# Mutating a minibinder against DNA polymerase III subunit chi

A tryptophan on a helix, near a loop bearing phenylalanine and proline, marks this site on the target, DNA polymerase III subunit chi from Gammaproteobacteria. Every structure and binding outcome here is computed, not measured.

Target sequence: MTQIDFYILQEKGNALLGRFACRLVDKAWQRGLRCHINVETQEQAAQIDDMLWTFRDISFLPHATSDAAPQEAQRLAAIIGIGTEPAVDAEVLINLRPDVPDFFSRFERVAELVSNEEQKRAAGRDRFRFYRDRGYPLESHNIR

Starting binder: MSKKEKEREKQKKKLESYKKRVKEYIKVLKKGYKELKEEYAKKTSGLSKKEYKKKEKKYKRQIEGHKTALKILKNKLKKFQ

In silico complex, binder last:
């Protein structure tokens, strides 16, 4: 059954959100897991793509956007998509969108990222209720 | 040079920088993998067979992942020819 983890950032800004997403990808990759990063806009996708290239000083997280061929995608640490269902299986969904994607249950784990802005927190509470009302295992973490 | 041409050239240089860094990292990974195999074969690594296989699998996965990322970068750079 899919495990849901909410990460509630205390600071504002898409840059901090993107850096936290990269830390989650790195952690998952070290455990042999692959991530799908679900974002709102092409601009957000490009920012995270650049962060994944520069995240570590001496190593990188191998990744692509959703246009990678399925054979290639399965060998990468992360694929970045703009609300689209992934073409290949991955173990971890990292959601930066305000809505729960229809495909969330295909993943072993979902990381719900919530920035410290009123609209984003409200959308986060709606996503939390969605999972709670359906009986998913649910945890919440405040990230200072 | 127009703003569009300057932005395109900046993006090309950025991708070329990423390609160079990934190629160098693949060399680092291949060297580390070679050293792991040699130390295990000589019985100087201190690793059990299970521990060795876990590290070997991690090296192979990392190398294949970065080779794939490099291929994707090379294909993107062809669009700037």

The 81-residue binder meets the target with two helices. Each round mutates the working design, the best binder so far, and is judged against it.

## Round 1: p.Tyr18Glu/p.Arg21Phe/p.Gln62Ile

On binder helix 1, Tyr18 rests against target Trp53 and Thr54, and Arg21 against target Phe60. On helix 2, Gln62 hydrogen-bonds to target Trp29. What does replacing them do?

The variant is predicted to bind far worse and cannot be placed reliably. Glu18 may be repelled by target Asp50, though any of the mutations could contribute.

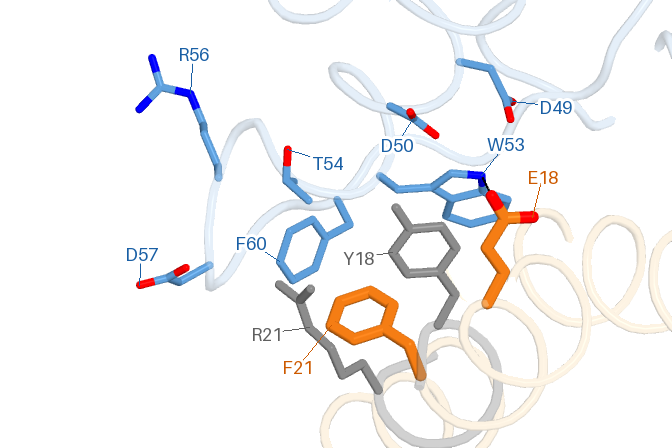
p.Tyr18Glu/p.Arg21Phe near target Asp50, Trp53 and Phe60, with old side chains gray, new ones orange and target residues blue. In every panel, a dashed line is a polar contact in that particular model; some don't hold up in repeat predictions, and the text doesn't count them.

## Round 2: p.Tyr25Phe/p.Arg61Tyr/p.Lys71Val

Tyr25, on binder helix 1, lies against target Ile58, Ser59 and Phe60. On helix 2, Arg61 hydrogen-bonds to the target's Trp29 backbone, and Lys71 pairs with target Glu72. How do less polar replacements fare?

They are predicted to weaken binding. Lost polar contacts may be responsible, but the modelled arrangement is too uncertain to tell.

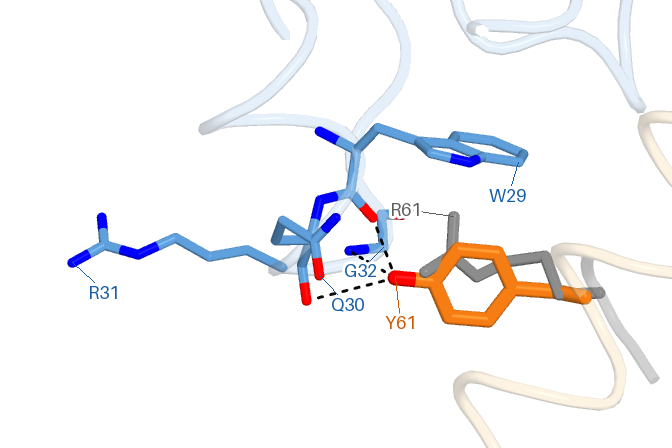
p.Arg61Tyr beside target Trp29 through Gly32.

## Round 3: p.His66Val

His66, on binder helix 2, touches target Phe60 and Pro62 and hydrogen-bonds to the former's backbone. What happens with valine?

The design is predicted to bind better, and Val66 is carried forward. It touches only target Pro62, while binder Arg21 gains a hydrogen bond to the target's Arg56 backbone. A smaller side chain may let the binder settle against this loop.

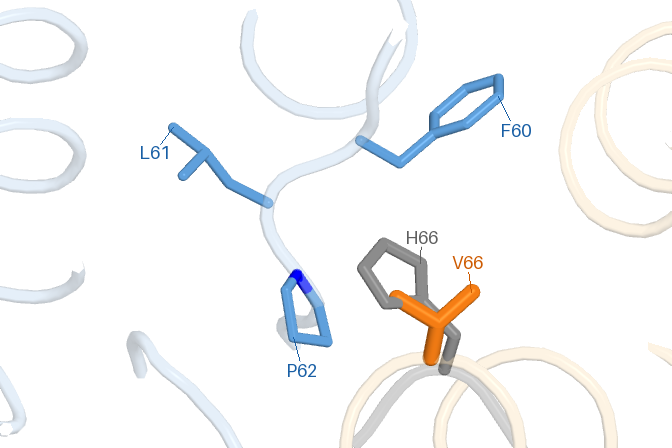
p.His66Val beside target Phe60, Leu61 and Pro62.

## Round 4: p.Tyr18Arg/p.Val66Thr/p.Asn75Arg

Binder Tyr18 now hydrogen-bonds to target Asp50, Val66 meets target Pro62, and Asn75 on helix 2 has no steady partner. What comes of two arginines and a threonine?

The predicted effect is positive, and all three join the working design. Arg18 forms salt bridges with target Asp49 and Asp50 and lies against target Trp53. Binder Arg75 reaches the target's Glu72 side chain and Asp67 backbone, while Thr66 only grazes the target. Matching the acidic patches probably helps, though no mutation is tested alone.

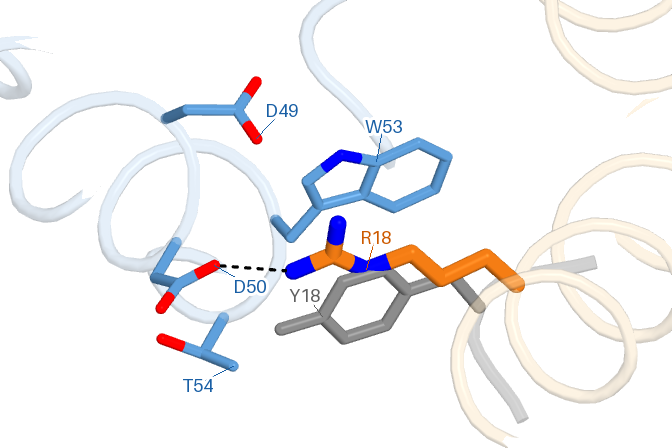
p.Tyr18Arg near target Asp49, Asp50 and Trp53.

## Round 5: p.Val22Met/p.Ala69Trp/p.Lys76Arg

Val22, on binder helix 1, contacts target Trp53 and Phe60. On helix 2, Ala69 meets target Phe60 and Pro62, and Lys76 pairs with target Asp67. Does added bulk matter?

Predicted binding is about the same, so the working design stays. Trp69 spreads across target Trp53 and Phe60 through His63, and Arg76 adds a salt bridge to target Asp49. Binder Arg18 and Arg21 lose polar contacts, perhaps cancelling those gains.

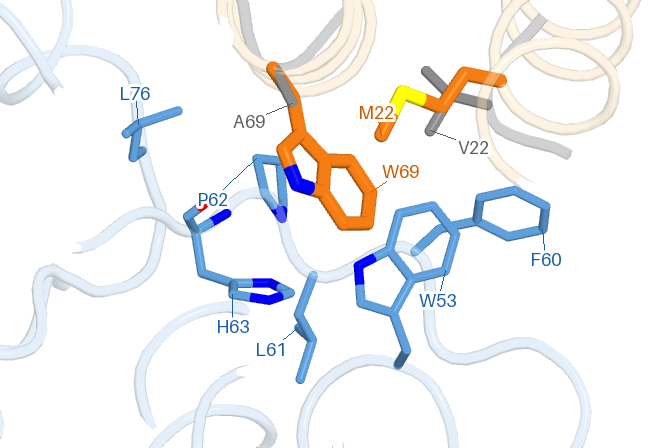
p.Val22Met/p.Ala69Trp near target Trp53, Phe60 and His63.

## Round 6: p.Lys58His/p.Lys71Tyr/p.Lys76Val

Along binder helix 2, Lys58 brushes target Gln30, Lys71 now only skims target Glu72, and Lys76 pairs with target Asp67. What happens without these lysines?

Little change in binding is expected, and the mutations are dropped. His58 makes only faint contact, Tyr71 leans on target Glu72, and Val76 loses the salt bridge. The lysines seem to contribute little in this design.

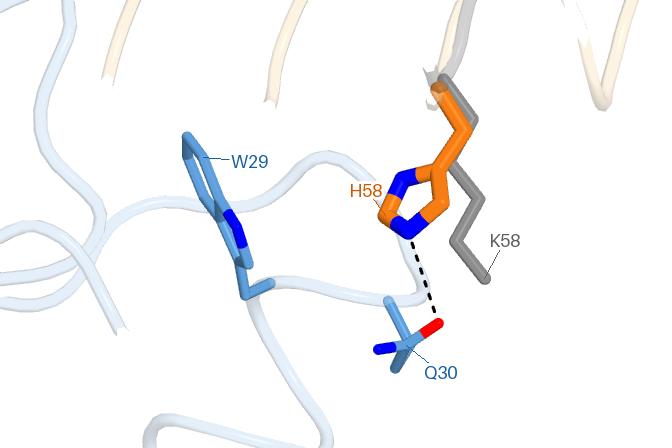
p.Lys58His beside target Trp29 and Gln30.

## Round 7: p.Lys14His/p.Arg61Leu/p.Arg75Lys

Lys14, on binder helix 1, pairs with target Asp50. Binder Arg61 and Arg75 hydrogen-bond to the target backbone at Trp29 and Asp67, respectively. What follows from swapping all three?

This is expected to be a much weaker binder. His14 loses the salt bridge. Leu61 still touches target Trp29 and Gly32, and Lys75 still pairs with target Glu72, but both backbone hydrogen bonds vanish. Together, these polar losses plausibly explain the drop.

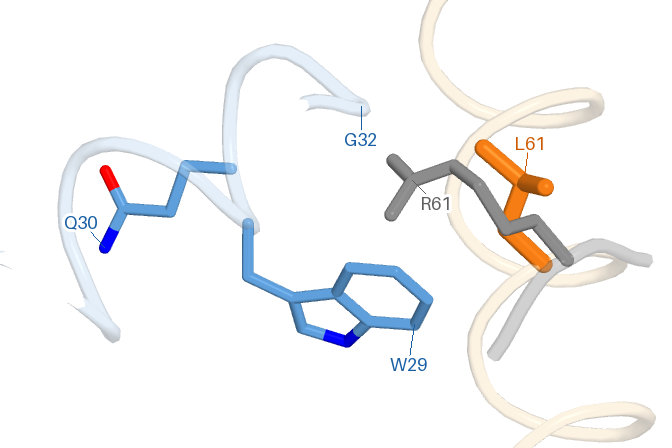
p.Arg61Leu beside target Trp29, Gln30 and Gly32.

## Round 8: p.Arg21Asn

Binder Arg21 hydrogen-bonds to the target backbone at Trp53, Arg56 and Ser59. How does the shorter asparagine compare?

The predicted effect is neutral, and arginine stays. Asn21 has no lasting contact, but binder Gln62 gains hydrogen bonds to the target's Trp29 and its Phe60 backbone, which may compensate.

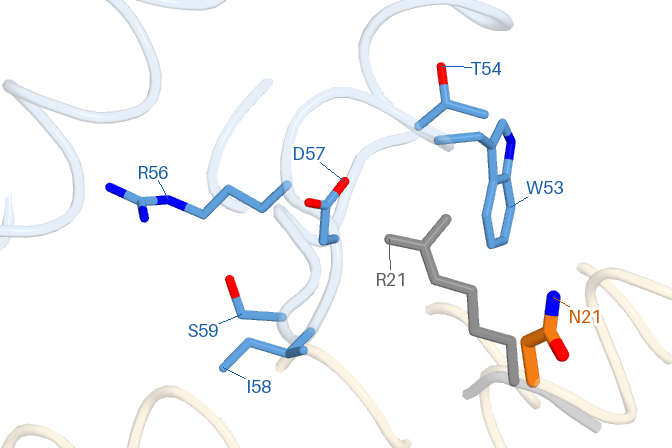
p.Arg21Asn near target Trp53, Arg56 and Ser59.

## Round 9: p.Arg21Tyr/p.Tyr25Phe/p.Gly65Val

Binder Arg21 holds those same backbone bonds, and Tyr25 rests on target Ser59 and Phe60. Gly65, on helix 2, grazes target Pro62, Arg75 and Leu76. How does this set fare?

It is predicted to weaken binding greatly, and no dependable arrangement emerges. Valine may crowd a spot where glycine allows close approach, or the Tyr25 hydroxyl, also removed in round 2, may matter.

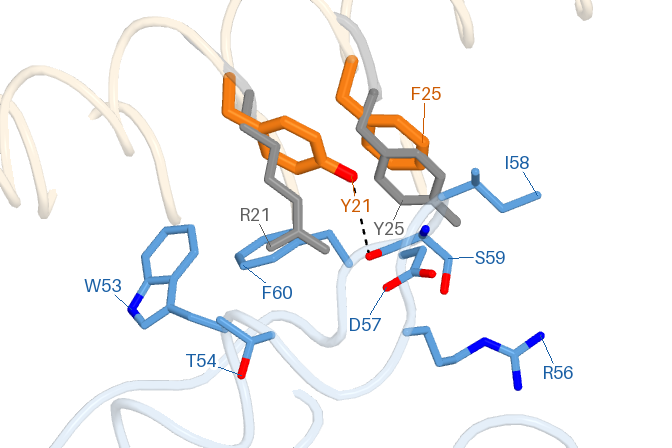
p.Arg21Tyr/p.Tyr25Phe near target Trp53, Ser59 and Phe60.

## Round 10: p.Lys76Arg

Binder Lys76 forms a salt bridge with target Asp67. Does arginine behave differently?

The variant is predicted to bind about as well and is not kept. Arg76 makes the same bridge, suggesting that the two positive side chains are interchangeable here.

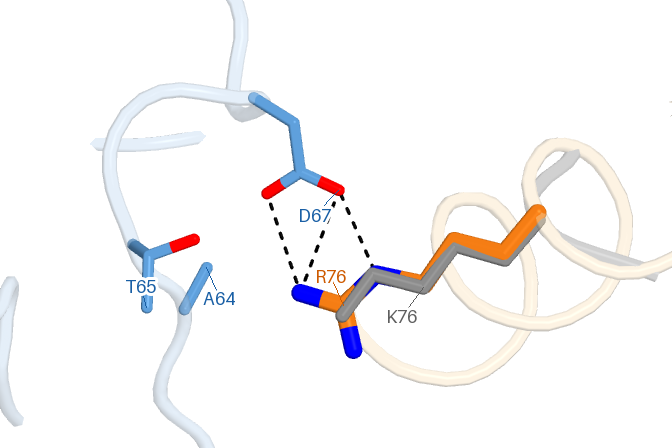
p.Lys76Arg near target Ala64, Thr65 and Asp67.

## Round 11: p.Gln62His/p.Glu64Gln/p.Ala69Phe

On binder helix 2, Gln62 just reaches target Trp29, Glu64 forms a salt bridge with target Arg75, and Ala69 meets target Phe60 and Pro62. What do two rings and a lost charge bring?

The result is expected to be a stronger binder and becomes the working design. His62 settles against target Trp29, and Phe69 against target Trp53, Pro62 and His63. Gln64 still touches target Arg75, without the bridge. Covering both tryptophans may outweigh the polar contacts lost here and at binder Arg18 and Arg21, though the credit cannot be divided.

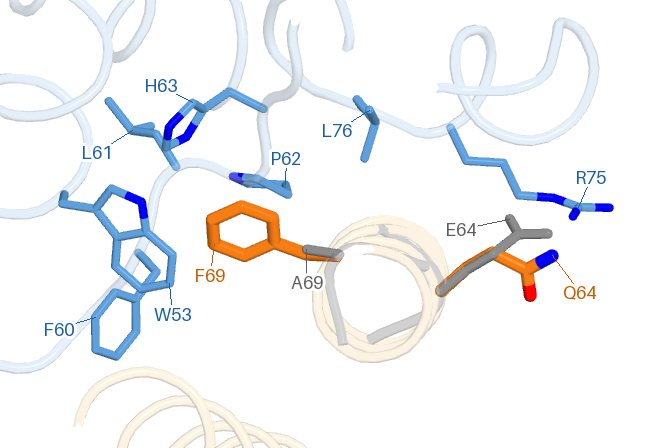
p.Glu64Gln/p.Ala69Phe near target Trp53, Pro62, His63 and Arg75.

## Round 12: p.Tyr25Ile/p.Lys43Gly/p.Thr68Val

Binder Tyr25 lies on target Ser59 and Phe60, Lys43 sits in a loop without steady target contact, and Thr68 on helix 2 meets target Glu72, Arg75 and Leu76. What does changing them do?

The predicted effect is strongly negative. Ile25 keeps only target Phe60, Val68 retains threonine's neighbors, and binder Lys58 loses its hold on target Gln30. Threonine's hydroxyl may suit its charged surroundings better, and Gly43 could loosen the binder's loop.

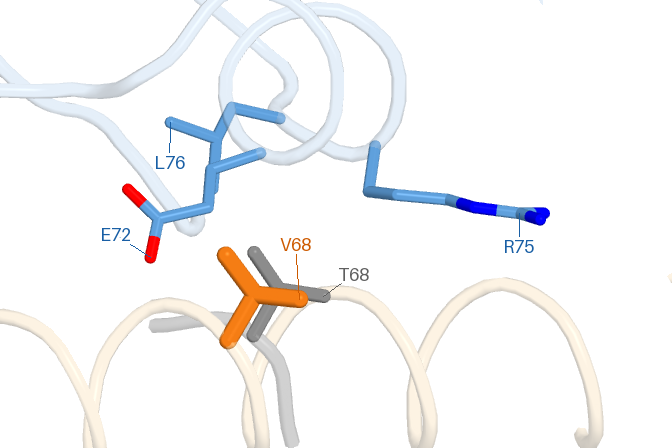
p.Thr68Val among target Glu72, Arg75 and Leu76.

## Round 13: p.Tyr25Ile/p.Gln64Val/p.Phe69Val

Binder Tyr25 covers target Ser59 and Phe60, Gln64 touches target Arg75, and Phe69 meets target Trp53, Pro62 and His63. How do branched aliphatic residues compare?

Predicted binding hardly moves, and the working design stands. Ile25 again keeps only target Phe60, Val64 stays on target Arg75, and Val69 reaches target Trp53, Phe60 and Pro62. Position 69 apparently needs no ring in this combination.

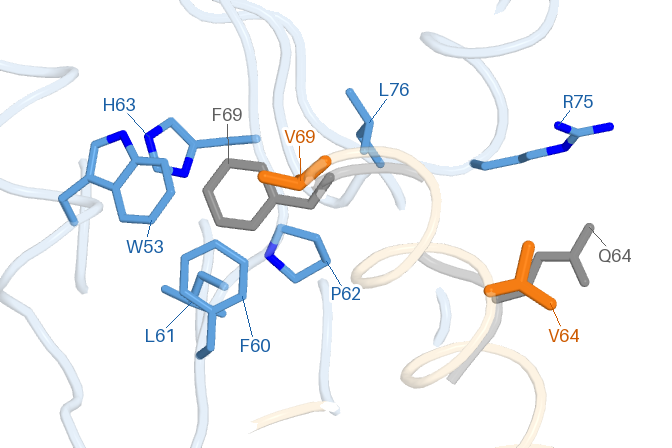
p.Gln64Val/p.Phe69Val near target Trp53, Phe60, Pro62 and Arg75.

## Round 14: p.Tyr25Ile/p.Lys58Tyr/p.Gln64Val

Binder Lys58 hydrogen-bonds to target Gln30, while Tyr25 and Gln64 have the partners just described. What if position 58 changes instead of 69?

This variant is predicted to bind far worse. Tyr58 touches target Gln30 without the hydrogen bond, binder His62 trades packing for hydrogen bonds, and binder Leu73 leaves target Trp53. The Gln30 bond also disappears in round 13, so its loss is no sufficient explanation. Tyrosine may fit poorly, or Ile25 and Val64 may be tolerated only alongside Val69.

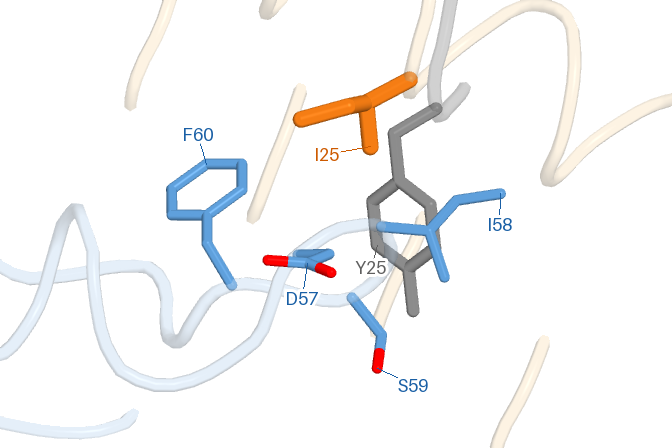
p.Tyr25Ile beside target Asp57 through Phe60.

## Round 15: p.Lys42Arg

Lys42, on binder helix 1, has no steady partner on the target. Does arginine alter anything?

Binding is predicted to stay much the same, and lysine remains. Arg42 finds no partner either, as seems natural for a position away from the interface.

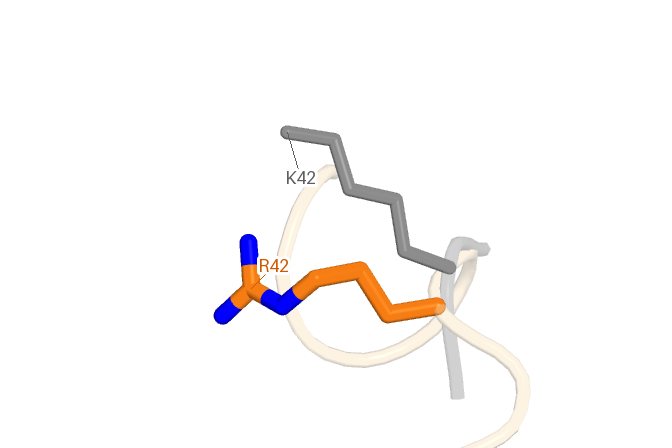
p.Lys42Arg, with no target residue near enough to draw.

## Round 16: p.Tyr25Ile/p.His62Thr/p.Thr68Val

Binder Tyr25 contacts target Ser59 and Phe60, His62 leans on target Trp29, and Thr68 sits among target Glu72, Arg75 and Leu76. What is the effect of replacing them together?

A much weaker binder is expected. Thr62 hydrogen-bonds to target Trp29 instead of lying against it, Ile25 loses target Ser59, and Val68 keeps the same neighbors. Round 12 shares p.Tyr25Ile/p.Thr68Val and fares similarly, which casts suspicion on that pair without isolating it.

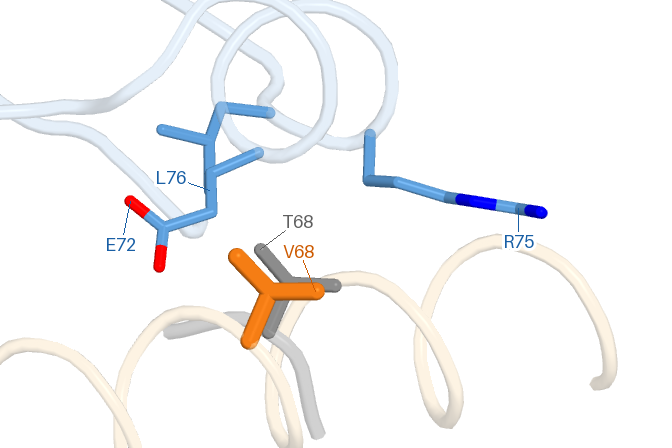
p.Thr68Val beside target Glu72, Arg75 and Leu76.

## Round 17: p.Arg61Gln/p.Phe69Trp/p.Lys76Glu

Binder Arg61 hydrogen-bonds to the target's Trp29 backbone, Phe69 covers target Trp53, Pro62 and His63, and Lys76 now only brushes target Asp67. What do a larger ring and less positive charge produce?

The predicted effect is negligible, and the mutations are not adopted. Gln61 bonds to the target's Gly32 backbone, possibly standing in for arginine. Trp69 adds target Phe60, Leu61 and a His63 backbone bond to no evident net benefit, and Glu76 has no steady partner.

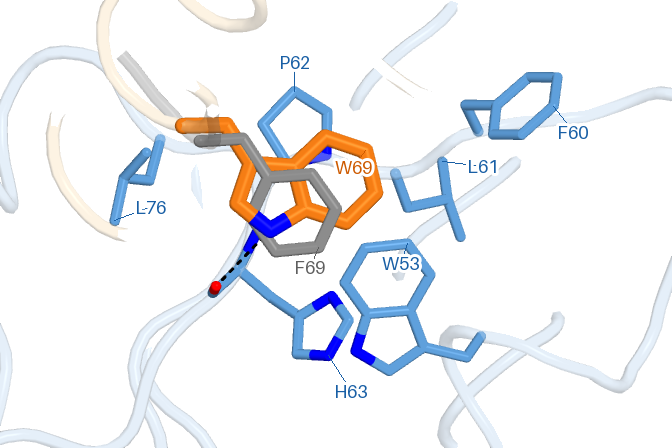
p.Phe69Trp near target Trp53 and Phe60 through His63.

## The resulting design

The best design comes from round 11 and is predicted to bind far better than the start, with a confidently modelled interface. It carries p.Tyr18Arg/p.Gln62His/p.Glu64Gln/p.His66Thr/p.Ala69Phe/p.Asn75Arg.

Final sequence: MSKKEKEREKQKKKLESRKKRVKEYIKVLKKGYKELKEEYAKKTSGLSKKEYKKKEKKYKRHIQGTKTFLKILKRKLKKFQ

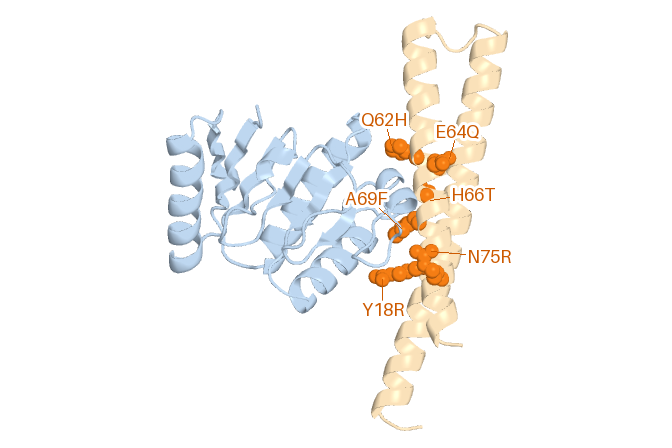
The whole final complex, with the target pale blue, the binder pale orange and side chains that differ from the start as orange spheres.

## What this target wants from a binder

The predictions favor a hydrophobic center flanked by positive charge. Binder Val22, Tyr25, Phe69 and Leu73 cover the target's Trp53, Phe60 and Pro62, and valine or tryptophan at 69 is tolerated in combination. Binder Lys14 and Arg18 pair with target Asp50, and binder Arg75 with target Glu72. Near target Trp29, the models favor histidine at binder position 62 and a side chain at 61 that can hydrogen-bond to the backbone. At binder position 66 they prefer something smaller than histidine, the only gain traced to a single mutation.

The predictions argue against an acid at binder position 18, aromatic residues at 21, tyrosine at 58, bulk at 65, valine at 68 and most combinations that replace Tyr25. Each of these warnings rests on mutations made together, so it applies more firmly to the combination than to any one residue.